Designing a minibinder against the protein component of ribonuclease P

The surface that the binder covers on the ribonuclease P protein component from Betaproteobacteria is built from helices, strands and the loops between them. Aromatic and aliphatic side chains lie here among positively charged lysines and arginines. The binder is a helical minibinder of 92 residues.

The target sequence is: MAVAGVDLGFRSEHRLRKTDEFSSVFAFRKTLRGKHFNLLHRPNSAATARIGLVIAKKFVRSAVNRNLIRRIVRESFRLSRSKLPQSDIVVRVSVRMDTPDRHVLRAEIDELFARLT

The starting binder sequence is: QFFLDEEEARERVEAFLAELEEIFRDNFGDPDEEEVELEAIFAFYEYFGYADPELLDIFEKLLRELLGAGEDQLEEIAERGREEFLEYFRSQ

Predicted complex (target, then binder):
């Protein structure tokens, strides 16, 4: 039996993939709050930081904009990863954004990752 | 969650279910179910804190029903869930 969601692509050692992994971070209730993002985090037993993203349509209606935000967050994570603790991290959009400003969002997520170090 | 009186429990359950209905109604006609599921799980932990296993079981049943529902079923499913949540809190 194929597990739902597993056929969406290849796994990465730096990505959260299963709902159980997200739930574990949510249940831990450690949060850094930004203007547009909340960064939830929980120590893990893996060799590296791992990231998951949650971008609800009620906050970001446009698929193009959701993909833009994903790229911004993932690039910041990639550049920050070696300095981050061994934690599972979920970045969740927490406010409505009709017209995301990529420079503002990048500065915010960079600062949030820096607060974890 | 340590202790809620009946009125506090009712208010929290009603607010949670209203948010769930909004999450699901906003996503009908668009098969982005993974994001809907994650938002619902996030809301659950925001409203109730850590999960008692019985409370989590009630939520997971509700979530499964909502993920399989059409728009015209949301209100009925939410109402059944409401009764299960309120019974849980009365039994505490």
């Amino acid at each position: 039996m194929a597990v739902a969601g597993v056929d969406l692509g290849f796994r990465s050692e730096h990505r959260l993939r299963k709902t159980d992994e997200f739930s574990s971070v949510f249940a831990f209730r450690k949060t850094l709050r930004g203007k547009h993002f909340n960064l939830l985090h929980r120590p893990n037993s893996a060799a590296t930081a791992r990231i998951g993203l949650v971008i609800a349509k009620k906050f970001v209606r446009s698929a193009v904009n959701r993909n833009l935000i994903r790229r911004i967050v993932r690039e910041s994570f990639r550049l920050s990863r070696s300095k981050l603790p061994q934690s599972d991290i979920v970045v969740r959009v927490s406010v409505r954004m009709d017209t995301p400003d990529r420079h503002v969002l990048r500065a915010e997520i960079d600062e949030l990752f820096a607060r974890l170090t | 969650q340590f202790f809620l009186d009946e009125e506090e429990a009712r208010e929290r359950v009603e607010a949670f279910l209203a948010e769930l209905e909004e999450i699901f109604r906003d996503n009908f006609g668009d098969p982005d179910e993974e994001e809907v599921e994650l938002e619902a799980i996030f809301a659950f932990y925001e409203y109730f804190g850590y999960a008692d296993p019985e409370l989590l079981d009630i939520f997971e049943k509700l979530l499964r029903e909502l993920l399989g529902a059409g728009e015209d079923q949301l209100e009925e499913i939410a109402e059944r869930g409401r009764e299960e949540f309120l019974e849980y809190f009365r039994s505490q």

All structures and outcomes here are computed predictions, and none is an experimental measurement.

At the start, binder helix 2 lays L38, I41, F42 and Y45 across a patch that includes target F22, F26, L40 and V54. Binder E19, D26, D30, E35 and E39 form salt bridges with target K58, R61, K57, R70 and R92, respectively. Each trial makes one or more swaps in the working design, the best binder so far, and is compared with it.

Trial 1 is F42A, and predicted binding is weaker. Binder F42, on helix 2, rests against target F26, L40 and R92. Alanine still touches F26 and R92 but cannot reach L40. The binder shifts, and its L38 and E39 lose their packing against target V54. The large ring probably fills space that keeps the helix seated. Phenylalanine stays.

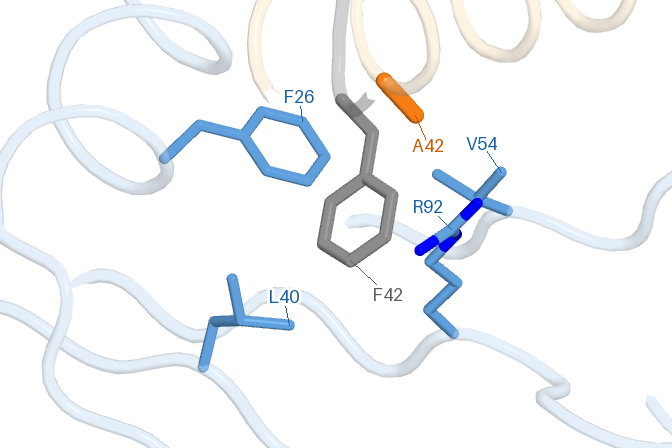
F42A beside target F26, L40, V54 and R92, with the old side chain in gray, the new one in orange and target residues in blue. These views use one predicted model apiece and draw its polar contacts as dashes; the description keeps to bonds found in a majority of the models.

Trial 2 combines I23E+F28Y+F42Y, and computed binding goes up. Binder Y42 keeps the packing of phenylalanine and adds a hydrogen bond to target R92, as its hydroxyl allows. E23, on binder helix 1, only grazes target A56 and K58, and loop residue 28 has no lasting contact before or after. Binder E39 and E46 also gain salt bridges to target K58 and R29. The hydroxyl and the added negative charge are both plausible contributors, but the trial cannot separate them. All three swaps enter the working design.

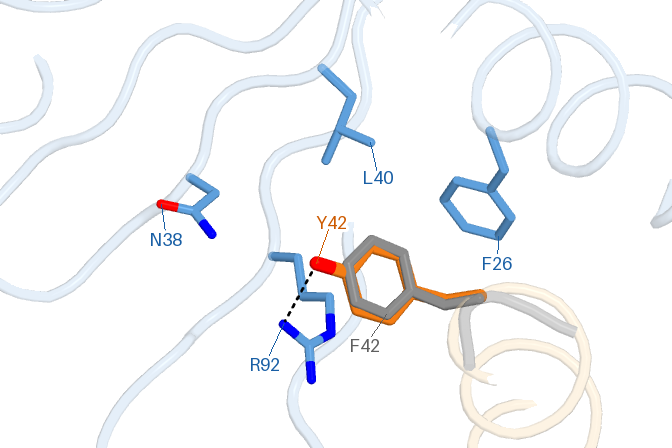
F42Y with target F26, N38, L40 and R92.

In trial 3, E39K+I41V+E46R, predicted affinity is much lower. Before these helix 2 swaps, binder E39 pairs with target K58 and R92, E46 pairs with target R29, and I41 lies against target S23 and F26. The variant has no reliable placement on the target, so its contacts cannot be read. Putting positive charges opposite positive partners is a likely cause, although the shorter valine may contribute. The swaps are dropped.

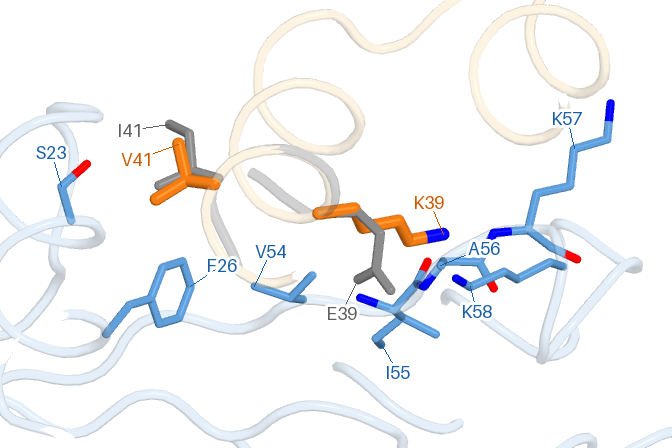
E39K and I41V, overlaid on the earlier design's pose, with target S23, F26, V54, I55, A56, K57 and K58.

Trial 4, E19K+I41H+Y42W, scores far below the working design. On binder helix 1, a salt bridge to target K58 gives way to a lysine close to that same positive charge. Binder H41 keeps target F26 but trades S23 for T19. W42 loses both the packing on target L40 and the hydrogen bond to R92, and binder E35 parts from target R70. Repulsion and a poorer fit may both matter, and none of the swaps is kept.

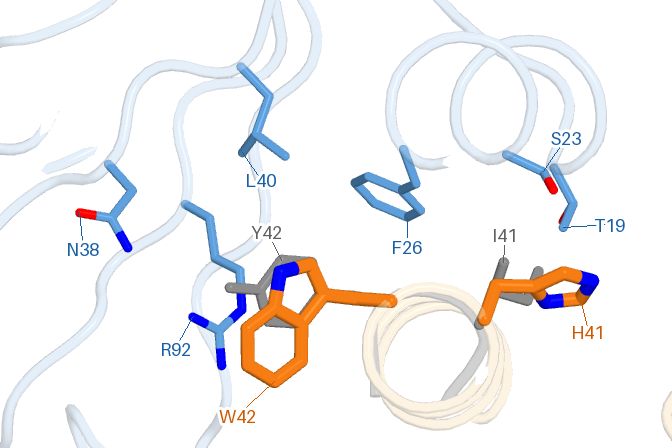
Y42W and I41H among target T19, S23, F26, N38, L40 and R92.

Trial 5 makes the swap E37K, which is predicted to be tolerated, with essentially no change. Binder E37, on helix 2, only brushes target T19. Lysine packs against T19 and hydrogen bonds to it, while binder L38 loses its own contact there. The gain and loss may cancel, and with no positive partner in contact, this position seems able to take either charge. The working design retains E37.

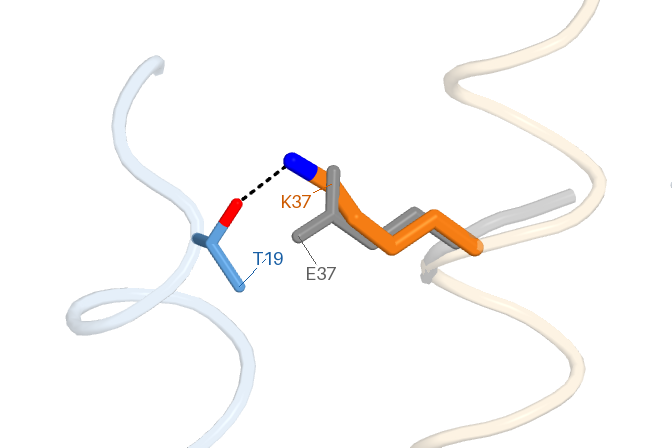
E37K next to target T19.

With R25E in trial 6, computed binding goes down. Position 25, on binder helix 1, makes no sustained contact with the target as either residue. The only difference at the interface is a new backbone hydrogen bond between binder D30 and target K57, so the contacts do not explain the result. Arginine stays.

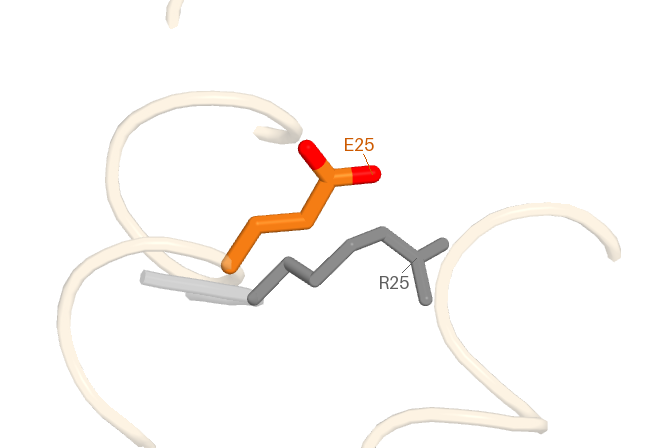
R25E on the binder, with no target residue near enough to draw.

Trial 7, L38G, is predicted to be severely damaging. Binder L38 extends from helix 2 onto target T19, F22 and V54, whereas glycine only skims F26 and V54. The binder moves, its E35 loses a hydrogen bond to the backbone of target I55, and its Y42 leaves target L40. Removing leucine probably leaves a nonpolar hollow unfilled, and glycine may also loosen the helix. The swap is discarded.

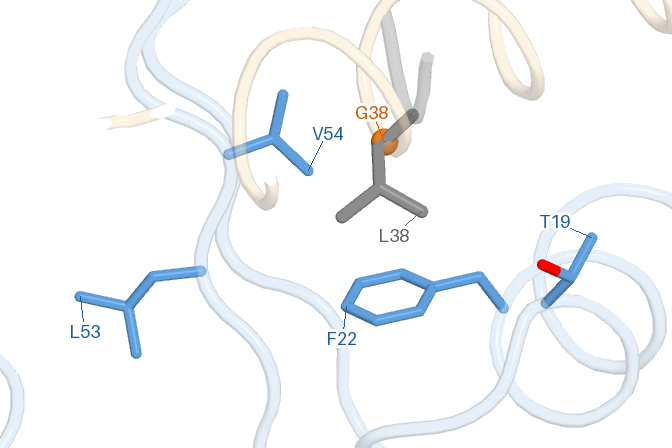
L38G with target T19, F22, L53 and V54.

Trial 8 brings together E22R+E34D+Y50N, and predicted binding is stronger. Binder positions 22, on helix 1, and 34, on helix 2, have no regular target contact before or after. In the loop following helix 2, N50 lightly touches target A27 and R29, where tyrosine had no steady partner. Binder E39 shifts its packing from target K58 to V54. These small differences do not clearly account for the gain, and no single swap can be credited. All three are carried forward.

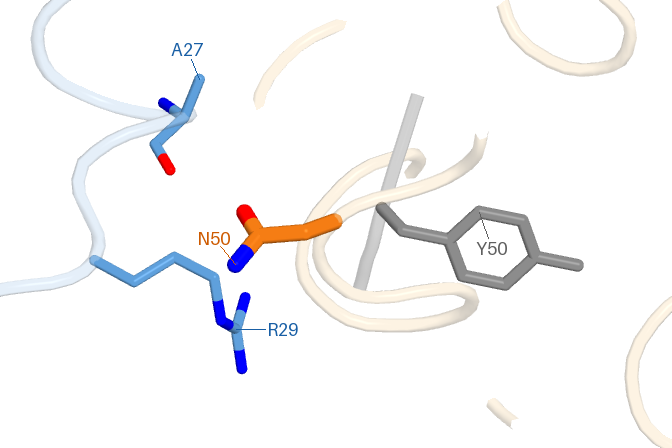
Y50N near target A27 and R29.

Trial 9 applies L38G to the updated working design, and predicted affinity is again far lower. The packing on target T19, F22 and V54 dwindles to a light touch on F26 and V54, and binder Y42 again loses target L40. New salt bridges from binder D30 and D32 to target R66 and R70 do not make up the loss. Peripheral charge pairs appear to be a poor substitute for this leucine, which stays.

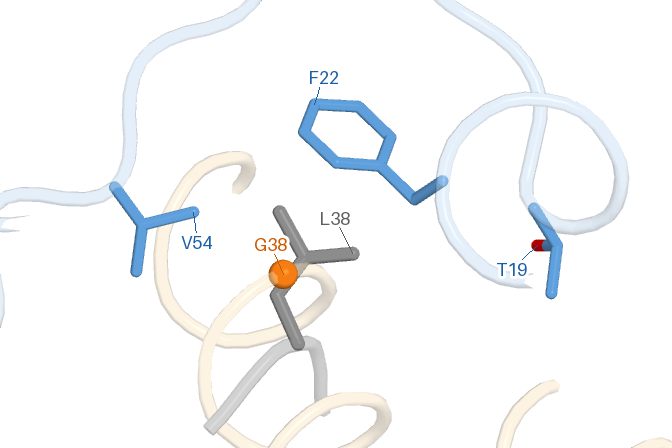
L38G facing target T19, F22 and V54.

For E39Y in trial 10, computed binding goes down sharply. Binder E39 lies against target V54 and A56 and forms salt bridges with K58 and R92. Tyrosine packs on A56 and K58 and hydrogen bonds to K58, but being neutral it can form neither salt bridge. Binder Y42 also slips off target L40, though it regains a hydrogen bond to R92. A carboxylate seems the better match between these positive residues, and E39 is retained.

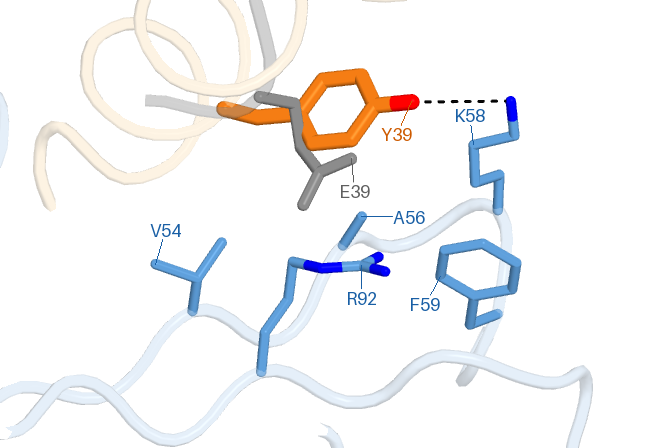
E39Y with target V54, A56, K58, F59 and R92.

Trial 11, L38W, scores below the working design. Of leucine's partners, target T19, F22 and V54, tryptophan keeps only F22, and binder E39 loses V54 as well. The penalty is milder than with glycine. Together, these variants suggest that the site needs nonpolar bulk of the right shape, which branched leucine supplies better than a broad, flat ring. L38 remains.

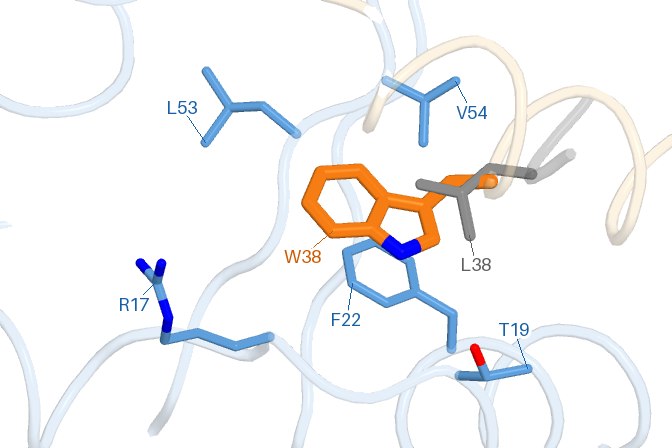
L38W among target R17, T19, F22, L53 and V54.

Trial 12, G49P, is predicted to be advantageous. In the loop after binder helix 2, glycine hardly reaches target R29, whereas proline packs against it. The ring offers a small nonpolar surface to the long arginine side chain and restricts the backbone, and either effect could help. The gain comes even though binder E19 loses its salt bridge to target K58. P49 joins the working design.

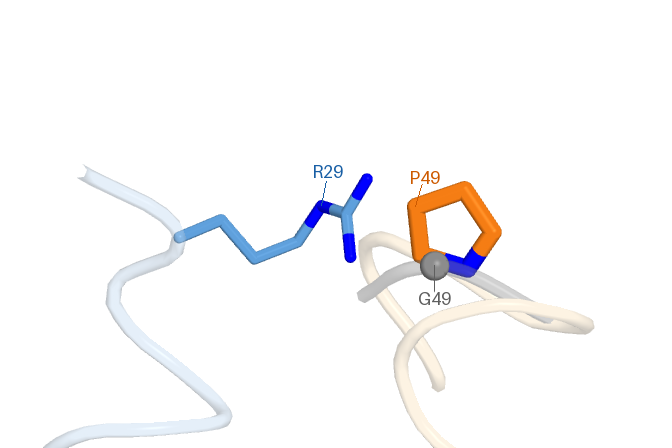
G49P beside target R29.

In trial 13, R25E+E37K+Y45I, predicted binding is much weaker. Binder position 25 still has no lasting contact, and K37 packs on target T19. On helix 2, I45 keeps tyrosine's packing against target F26 and A27 but loses the backbone hydrogen bond with R29, while binder I41 comes away from target S23. Losing tyrosine is a plausible cause, but R25E alone was unfavorable in an earlier design, so the blame may be shared. All three are set aside.

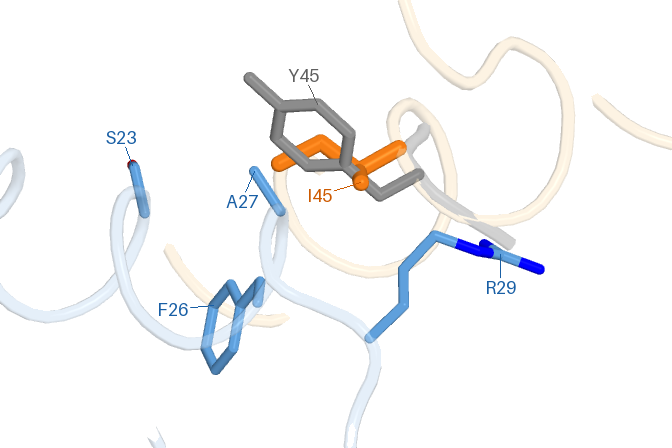
Y45I with target S23, F26, A27 and R29.

Trial 14 is Y45L, and predicted affinity is far lower. Leucine packs on target S23 and F26, giving up tyrosine's contact with A27 and the backbone hydrogen bond with R29. This single swap shows that position 45 matters in its own right. Both aliphatic replacements lose the R29 bond, which suggests that the aromatic side chain holds this end of binder helix 2 in place. Tyrosine is kept.

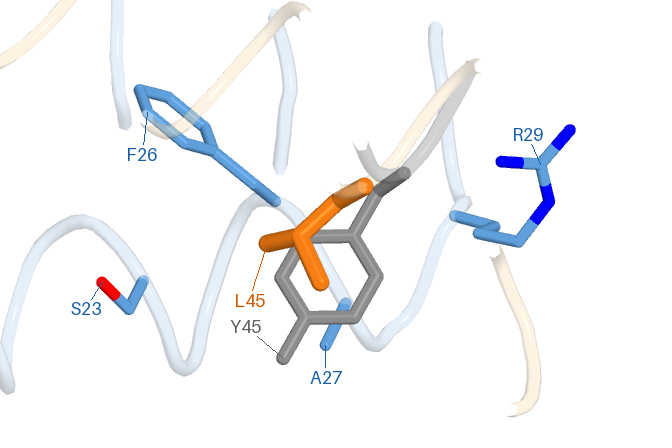
Y45L against target S23, F26, A27 and R29.

Trial 15, D32I+E60I+G68A, scores far below the working design. Binder D32, in the loop before helix 2, forms a salt bridge with target R66, and isoleucine finds no steady partner. Positions 60 and 68, on binder helix 3, stay clear of the interface. The lost bridge is the most visible explanation, although effects on the binder's own fold cannot be excluded. The working design is unchanged.

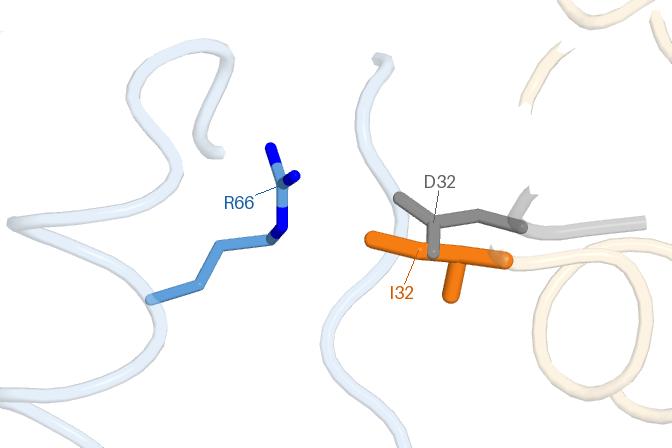
D32I near target R66.

With P49R in trial 16, computed binding goes down steeply. Proline in this binder loop packs on target R29, while the arginine variant has no dependable bound arrangement to inspect. A positive charge beside R29 would be expected to repel it, and the loop also loses proline's rigidity. P49 stays.

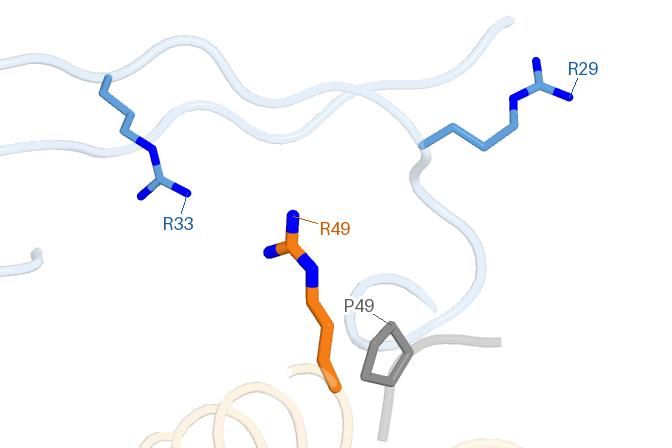
P49R with target R29 and R33.

The best design overall is the one from trial 12, carrying E22R+I23E+F28Y+E34D+F42Y+G49P+Y50N. Its predicted binding is much stronger than that of the starting binder, and its interface is modelled with confidence.

The final sequence is: QFFLDEEEARERVEAFLAELEREFRDNYGDPDEDEVELEAIYAFYEYFPNADPELLDIFEKLLRELLGAGEDQLEEIAERGREEFLEYFRSQ

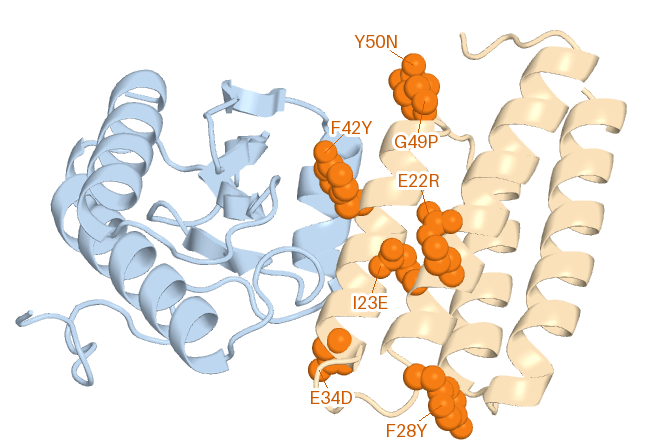
The whole final complex, with the target in pale blue, the binder in pale orange and side chains that differ from the start as orange spheres.

For this target, the predictions favor a helix that packs closely onto the nonpolar patch. Binder position 38 is best served by leucine against target T19, F22 and V54, and position 42 by tyrosine or phenylalanine reaching target F26, L40 and R92. Binder Y45 covers target F26 and A27, and P49 rests on target R29. Binder I41 lies on target S23 and F26, though it is never tested alone.

Around the patch, the predictions favor acidic side chains opposite the target's positive residues. The clearest case is binder E39, between target K58 and R92. Binder E23, D30, D32, E35 and E46 pair with target K58, K57, R66, R70 and R29, respectively, but their individual worth is not established. The models argue against shrinking binder positions 38 or 42, putting tryptophan at 38, replacing Y45 with an aliphatic residue, removing the charge at 39, or placing lysine or arginine directly opposite the target's positive side chains.